Researcher: The starting design is a nanobody against an orphan protein from Gammaproteobacteria, possibly just one domain of it.

Target: MELYKQEFGQNFDLGFDFKDHPYLIDKSWHNDQCPSFYFKVGEQYYVLWVDYADVEQREEDTPRYVIVEAINEGTSELPEVYAGGGKIVFECEGYTDLKLFLACSQQSHVTH

Starting nanobody: EVQLVESGGGLVQAGGSLRLSCVASGITISNNFLAWYRQPPGNERDWVATIFRQYTRYADSVKGRFTVSRDNAKNTLYLQMNSLEPEDTATYYCWDFNNKIWGQGTLVTVSS

The predicted pose of the binder on its target:
Amino acid sequence: MELYKQEFGQNFDLGFDFKDHPYLIDKSWHNDQCPSFYFKVGEQYYVLWVDYADVEQREEDTPRYVIVEAINEGTSELPEVYAGGGKIVFECEGYTDLKLFLACSQQSHVTH
Amino acid sequence: EVQLVESGGGLVQAGGSLRLSCVASGITISNNFLAWYRQPPGNERDWVATIFRQYTRYADSVKGRFTVSRDNAKNTLYLQMNSLEPEDTATYYCWDFNNKIWGQGTLVTVSS
């Protein structure tokens, strides 16, 4: 069972199929507000926060999806990724916009 | 006042080129997730390209012909359009995902 479901419930709805985004690494923890996933773009780490679909269940008045800069305090082989103090680089309510951002960030750097 | 203002549209022959500009005022767009969209006559607004830092992604219909770029010193987003086809005829809009703001649009007409 996926870590975010262990931490936030078997029926937690990300709003997308997690298998479509294999580069997302689940770092969810039940003491956080919602599930979280880290990923890397070039040398920079990011954390994706995925809040509840139902606005009434959210602790913050923020969109469902929030991406922040993060720091890896571990190694590249054993990452320890923390989002504390990082800038919000992107946020959105719907998967359509999230998909555009993730696709853009994971593209090859051929165009510089 | 916060605005995005597109310019550079016009009438061009098929096979020709145009460069569109989107100048931001009241906000800084240098690290934002930005996009170009277009609305063909009588149709819905379609995604064209995205840019986040050095990472870009293009709709299949424009891949290899269009290039999105940004000049941070001028606070300006560009769309270089080459090998234009009549099907590229549309009003082109820039969009800032971070500030959730559209430009007013610039019309591109490609004649055969």

How does it sit?

Modeller: All structures and binding effects here come from computation rather than measurement. Numbering runs sequentially along each chain, not by an antibody scheme.

The nanobody covers a target helix and the neighbouring strands. Its Phe33 in CDR1 lies against target Phe90, Leu100, Phe101 and Cys104, while framework Trp47 touches target Leu100. CDR2 spreads along the helix through Thr50, Phe52, Tyr55 and Arg57, and its Arg53 makes a hydrogen bond to target Tyr46 and a salt bridge with Glu69. In CDR3, Phe97 rests on target Phe90, and binder Asn98 and Lys100 hydrogen-bond to the backbone of target Val89 and Glu91, respectively.

Researcher: What does Phe33→Gln do to the nanobody?

Modeller: Predicted affinity decreases sharply. The original ring sits among target Phe90, Leu100, Phe101 and Cys104, and with glutamine no reliable binding pose emerges. A polar amide is probably a poor substitute in such hydrophobic surroundings.

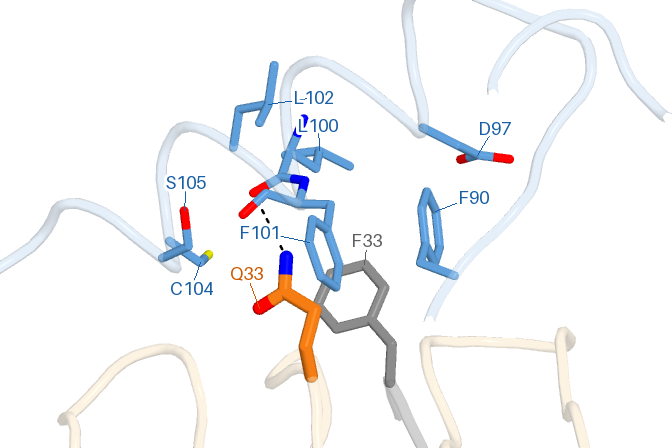
Phe33→Gln near target Phe90, Leu100, Phe101 and Cys104, with the old side chain gray, the new one orange and target residues blue. Throughout, dashed lines are the polar contacts of just the one model drawn; the description keeps to bonds found in a majority of the models.

Researcher: How about Tyr55→Leu + Thr56→Leu + Phe97→Tyr?

Modeller: That combination is predicted to be very harmful, and the variant cannot be placed with confidence. Binder Tyr55 normally covers target Val41, Cys104 and His109, Thr56 only grazes the target, and Phe97 meets target Phe90, Asp97 and Leu100. Altering either aromatic contact could be responsible.

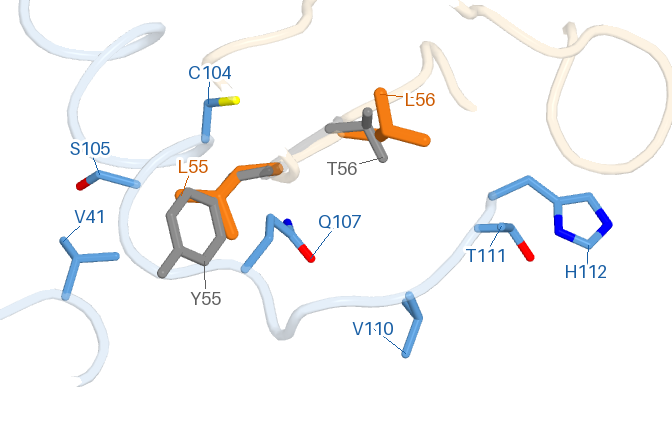
Tyr55→Leu + Thr56→Leu near target Val41, Cys104 and Gln107.

Researcher: And Phe33→Leu + Gln54→His + Arg57→Gln?

Modeller: This is predicted to be neutral, but the nanobody binds in a different pose. Leu33 now touches target Ala83, Gly84 and Gly86, His54 hydrogen-bonds to target Asp51, and Gln57 lies against target Trp49 and Tyr82. That says little about how these residues suit the original site. The starting design remains the current lead.

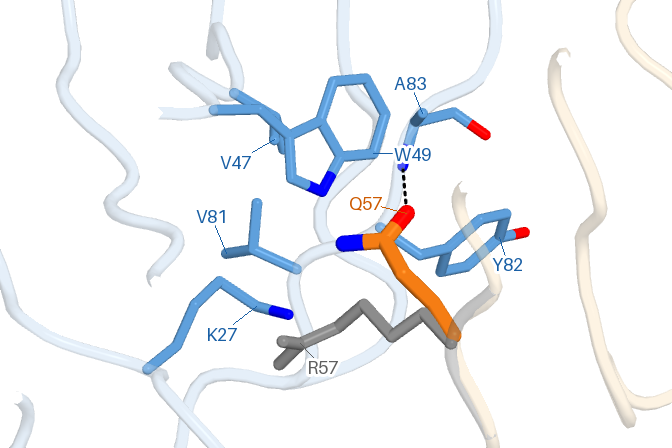
Arg57→Gln near target Trp49, Tyr82 and Ala83, with the old binder laid onto the new pose.

Researcher: What happens with Phe33→Tyr + Arg53→Tyr + Tyr55→Ser?

Modeller: There is a large decrease in predicted affinity, with no dependable pose. The variant brings a hydroxyl into the hydrophobic patch, removes the charge that pairs with target Glu69, and strips the ring from target Val41. Any of these might contribute.

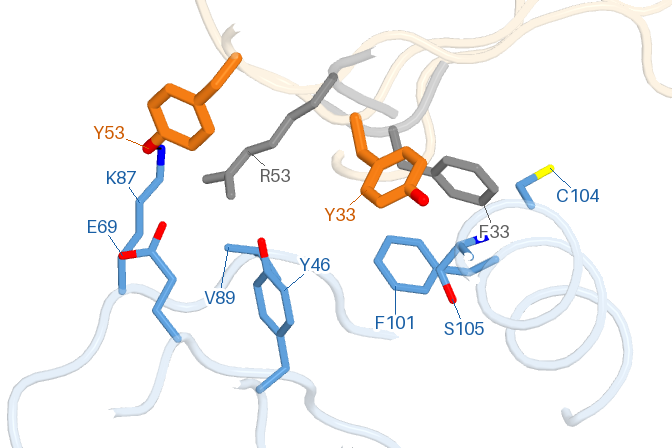
Phe33→Tyr + Arg53→Tyr near target Tyr46, Glu69 and Phe101.

Researcher: What about Asn31→Ser + Gln54→His + Arg57→Gln?

Modeller: Together they are predicted to be strongly deleterious, leaving the binding mode uncertain. Binder Asn31 has no lasting contact and Gln54 hardly any, whereas Arg57 lies along target Ala103, Cys104 and Gln107. That makes position 57 a suspect, though the same two CDR2 changes also appear in the neutral variant that shifts pose.

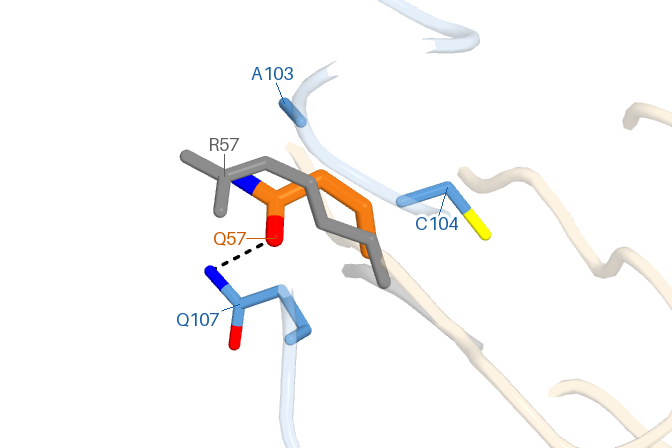
Arg57→Gln beside target Ala103, Cys104 and Gln107.

Researcher: How does Asn98→Gln fare on its own?

Modeller: Predicted affinity decreases steeply. Binder Asn98 hydrogen-bonds to the backbone of target Val89, while the glutamine variant finds no convincing pose. The amide is the same, so the extra methylene probably puts it out of position for a partner that cannot easily move.

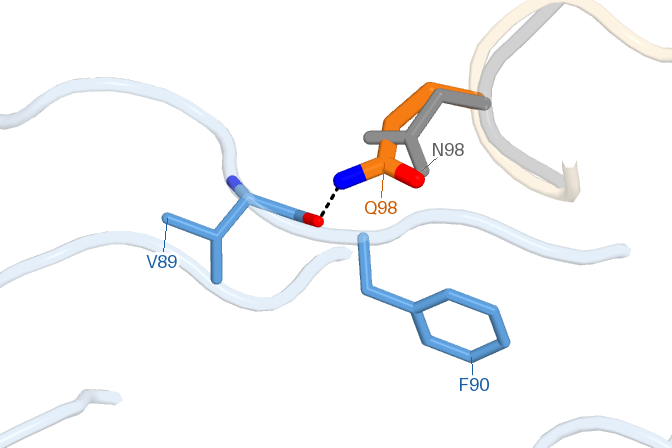
Asn98→Gln beside target Val89 and Phe90.

Researcher: What is the effect of Phe97→Glu?

Modeller: It is predicted to be highly harmful, and the pose becomes unreliable. The binder loses a ring that rests on target Phe90 and Leu100. It also gains a negative charge near target Asp97, which probably adds repulsion.

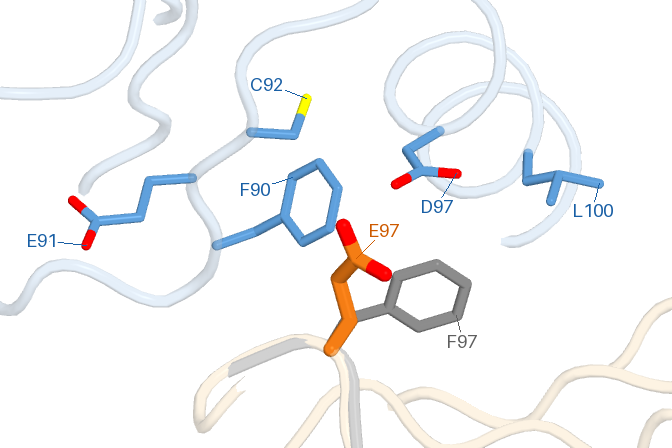
Phe97→Glu near target Phe90, Asp97 and Leu100, with the variant laid onto the earlier design's pose.

Researcher: And Thr50→Ser + Phe52→Trp + Gln54→Thr?

Modeller: Predicted affinity increases, and this becomes the current lead, with all three changes carried forward. Binder Phe52 touches target Val89 and Phe101, whereas Trp52 also reaches Val41, Tyr46 and Ser105. Ser50 keeps the contact with target Cys104, and Thr54 makes no steady contact. Fuller packing by the larger ring is a plausible explanation, though its share cannot be separated from the others.

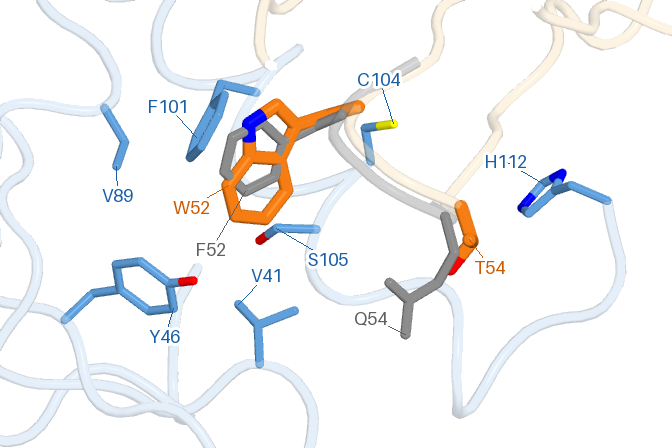
Phe52→Trp + Gln54→Thr near target Val41, Tyr46, Val89, Phe101 and Ser105.

Researcher: Starting from that lead, what does Phe97→Thr do?

Modeller: The change is predicted to be strongly deleterious. Threonine still touches target Phe90 and Asp97 but misses Leu100. Binder Lys100 also trades its hydrogen bond to the backbone of target Glu91 for a salt bridge with target Asp97. The small side chain may support CDR3 less well, and the new ion pair does not appear to compensate.

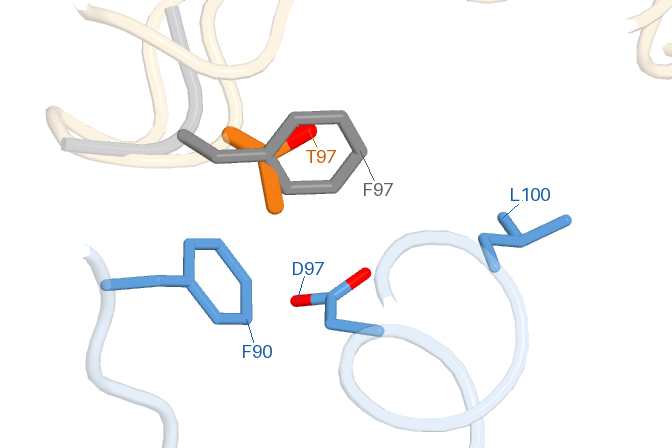
Phe97→Thr beside target Phe90, Asp97 and Leu100.

Researcher: How about Phe33→Leu + Ile51→Met + Tyr58→Asn?

Modeller: Predicted affinity decreases substantially. Leu33 keeps target Phe90, Phe101 and Cys104 but loses Leu100, and binder Lys100 no longer bonds to target Glu91. Binder position 51 still only brushes the target, and 58 stays clear. Leucine may underfill the patch, although the other changes could affect the nanobody's own structure.

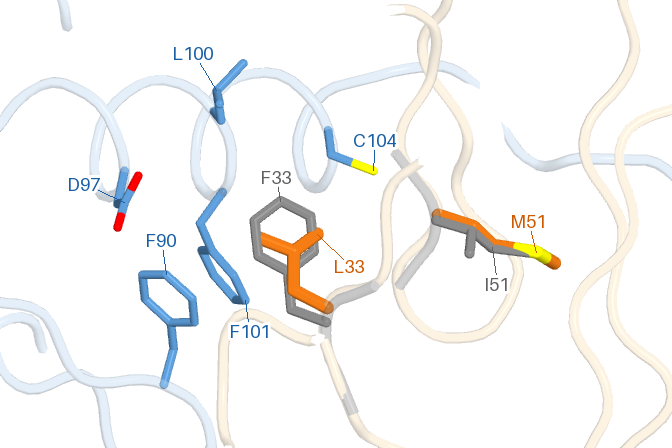
Phe33→Leu + Ile51→Met near target Phe90, Leu100, Phe101 and Cys104.

Researcher: What happens with Trp52→Tyr?

Modeller: This is predicted to be very harmful, with no trustworthy pose. Tryptophan spans target Val41, Tyr46, Val89, Phe101 and Ser105. Since phenylalanine supports a pose in the starting design, smaller size alone seems insufficient to explain it. The tyrosine hydroxyl may be unwelcome in this largely hydrophobic spot.

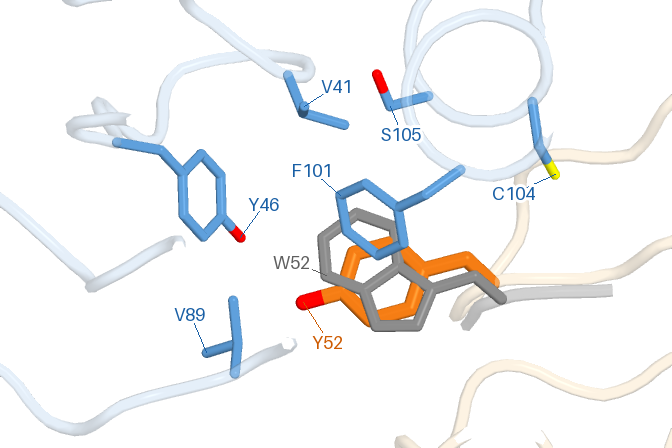
Trp52→Tyr among target Val41, Tyr46, Val89, Phe101 and Ser105.

Researcher: And Thr56→Ser + Tyr58→Trp + Phe97→Thr?

Modeller: Predicted affinity decreases. Thr97 again misses target Leu100, and the bond from binder Lys100 to target Glu91 is lost. Trp58 stays off the target, but Ser56 gains hydrogen bonds to the backbone of target His109. Those may explain why the loss is milder than with Phe97→Thr alone.

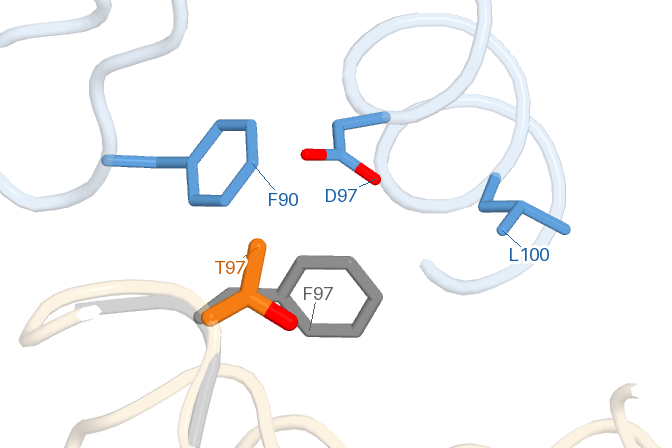
Phe97→Thr near target Phe90, Asp97 and Leu100.

Researcher: What about Phe97→Trp?

Modeller: It is predicted to be severely deleterious. Tryptophan touches the same target residues as phenylalanine, namely Phe90, Asp97 and Leu100, so the contacts do not explain the loss. Being aromatic is apparently not enough here.

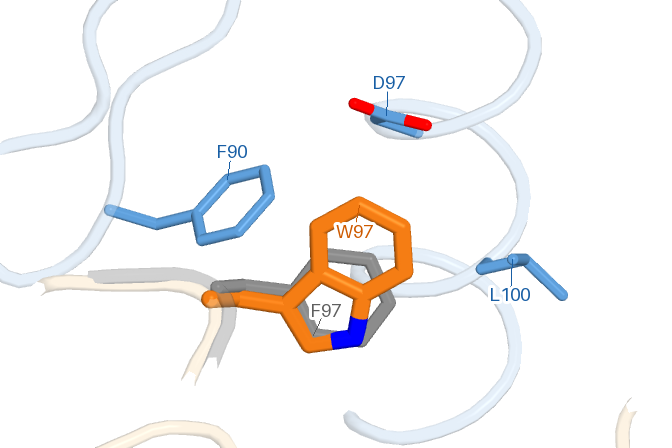
Phe97→Trp against target Phe90, Asp97 and Leu100.

Researcher: How does Thr56→Phe fare?

Modeller: The swap is predicted to be harmless but brings no clear gain, so it is not kept. Binder Thr56 skims target Cys104 and Gln107, while phenylalanine reaches Val110 and His112. These lie at the end of the target chain, which may be too mobile to reward extra packing.

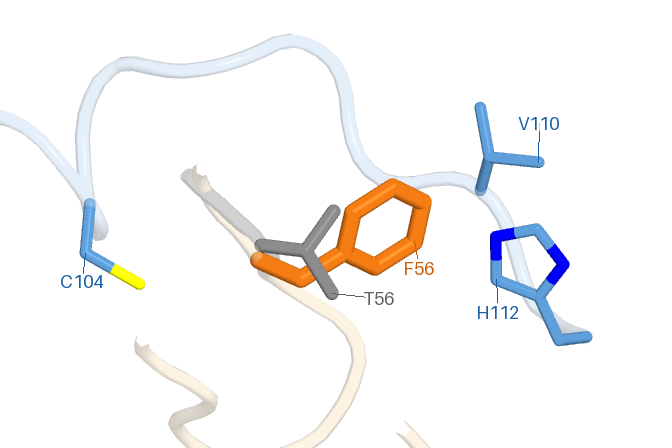
Thr56→Phe near target Cys104, Val110 and His112.

Researcher: What comes of Phe33→Tyr + Tyr58→Arg + Asn98→Ser?

Modeller: A large decrease in predicted affinity, and no settled pose. Binder Tyr58 has no regular contact to lose. Likelier causes are the hydroxyl added beside the target's hydrophobic patch and a serine that may be too short to reach the backbone of target Val89, but neither is isolated.

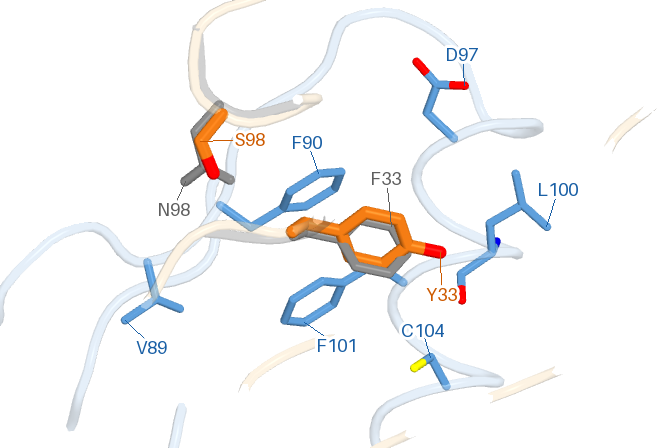
Phe33→Tyr + Asn98→Ser near target Val89, Phe90 and Phe101, with the variant laid onto the earlier design's pose.

Researcher: And Tyr58→Trp by itself?

Modeller: That is predicted to be neutral, and the current lead stands. Neither ring makes steady contact with the target, which fits the result. A backbone hydrogen bond appears from binder Thr54 to target Thr111, without evident benefit.

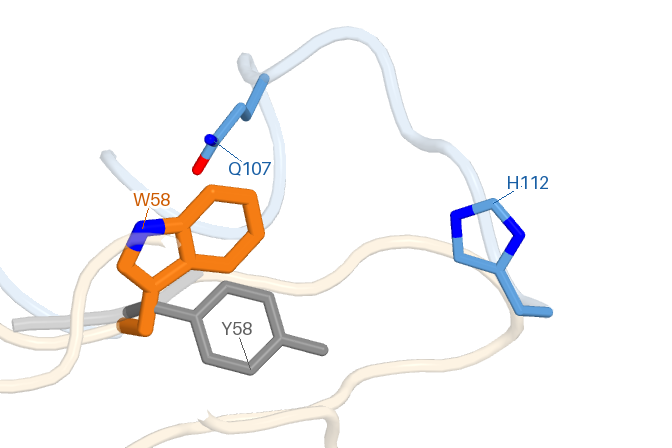
Tyr58→Trp with target Gln107 and His112.

Researcher: What does Arg57→Leu do?

Modeller: Predicted affinity increases greatly, making this the current lead. Leucine lies against the same target residues as arginine: Ala103, Cys104 and Gln107. Arginine has no salt bridge there, so a compact hydrophobic side chain may provide the packing without the cost of confining a flexible, charged one. Binder Phe97 loses its contact with target Leu100, which suggests that particular contact is dispensable.

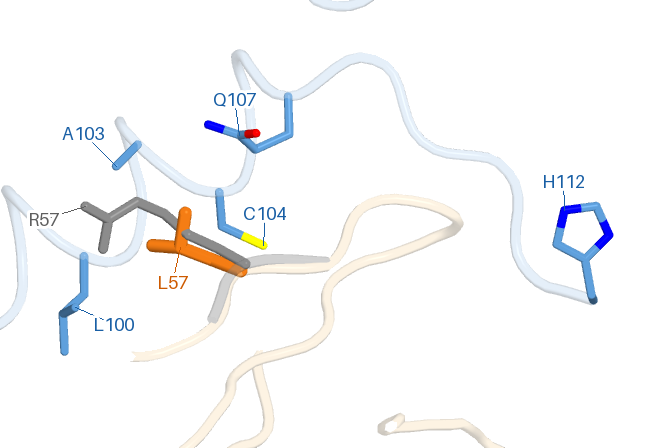
Arg57→Leu against target Ala103, Cys104 and Gln107.

Researcher: How about Phe33→Leu + Arg53→Ile + Tyr55→Arg?

Modeller: The set is predicted to be very harmful. Leu33 again falls short of target Leu100, Ile53 gives up the hydrogen bond to target Tyr46, and binder Lys100 loses its bond to target Glu91. Arg55 stays on target Val41 and Cys104 and bonds to the backbone of Gln107, and binder Phe97 regains target Leu100. These gains apparently fail to offset the losses.

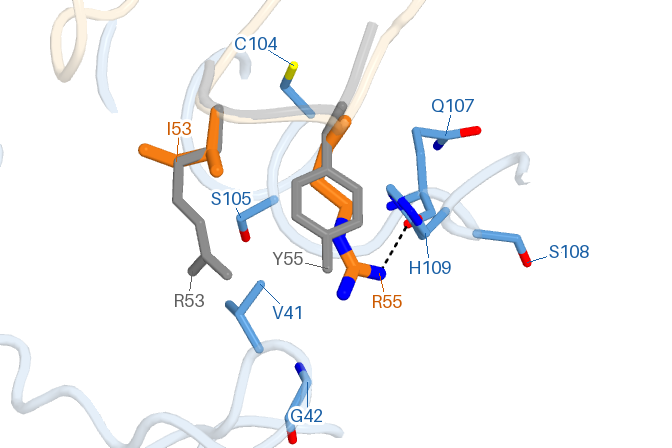
Tyr55→Arg + Arg53→Ile near target Val41, Cys104, Gln107 and His109.

Researcher: Which design is best overall?

Modeller: The one carrying Thr50→Ser + Phe52→Trp + Gln54→Thr + Arg57→Leu. Its predicted affinity is far above that of the start, and its interface is modelled with confidence.

Final nanobody: EVQLVESGGGLVQAGGSLRLSCVASGITISNNFLAWYRQPPGNERDWVASIWRTYTLYADSVKGRFTVSRDNAKNTLYLQMNSLEPEDTATYYCWDFNNKIWGQGTLVTVSS

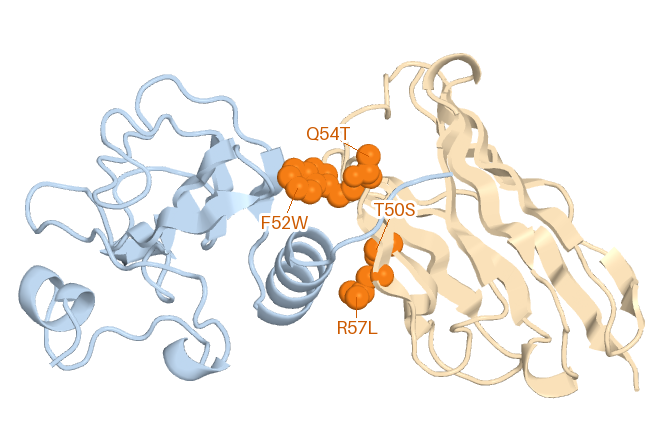
The whole final complex, with the target pale blue, the binder pale orange and the side chains that differ from the start as orange spheres.

Researcher: So what does this target want from a binder?

Modeller: The predictions favor closely fitted hydrophobic side chains along the target helix and adjacent strands. That means binder Phe33 among target Phe90, Leu100, Phe101 and Cys104, with Trp47 on target Leu100 and Phe97 on target Phe90. In CDR2, they favor Trp52 across target Val41, Tyr46, Phe101 and Ser105, and Leu57 on target Ala103, Cys104 and Gln107. Leucine at 57 is the clearest single gain.

Around that core, the best design keeps binder Asn98 and Lys100 bonded to the backbone of target Val89 and Glu91. It also keeps Arg53 on target Tyr46 and Tyr55 on target Val41, though those two are only ever changed in combination.

The predictions argue against glutamine at binder position 33, tyrosine at 52, a longer amide at 98, and a small, acidic or bulkier residue at 97. Every variant that stays in place but loses the bond from binder Lys100 to target Glu91 also has lower predicted affinity. Larger aromatic side chains at binder positions 56 and 58 are tolerated, but offer no expected gain.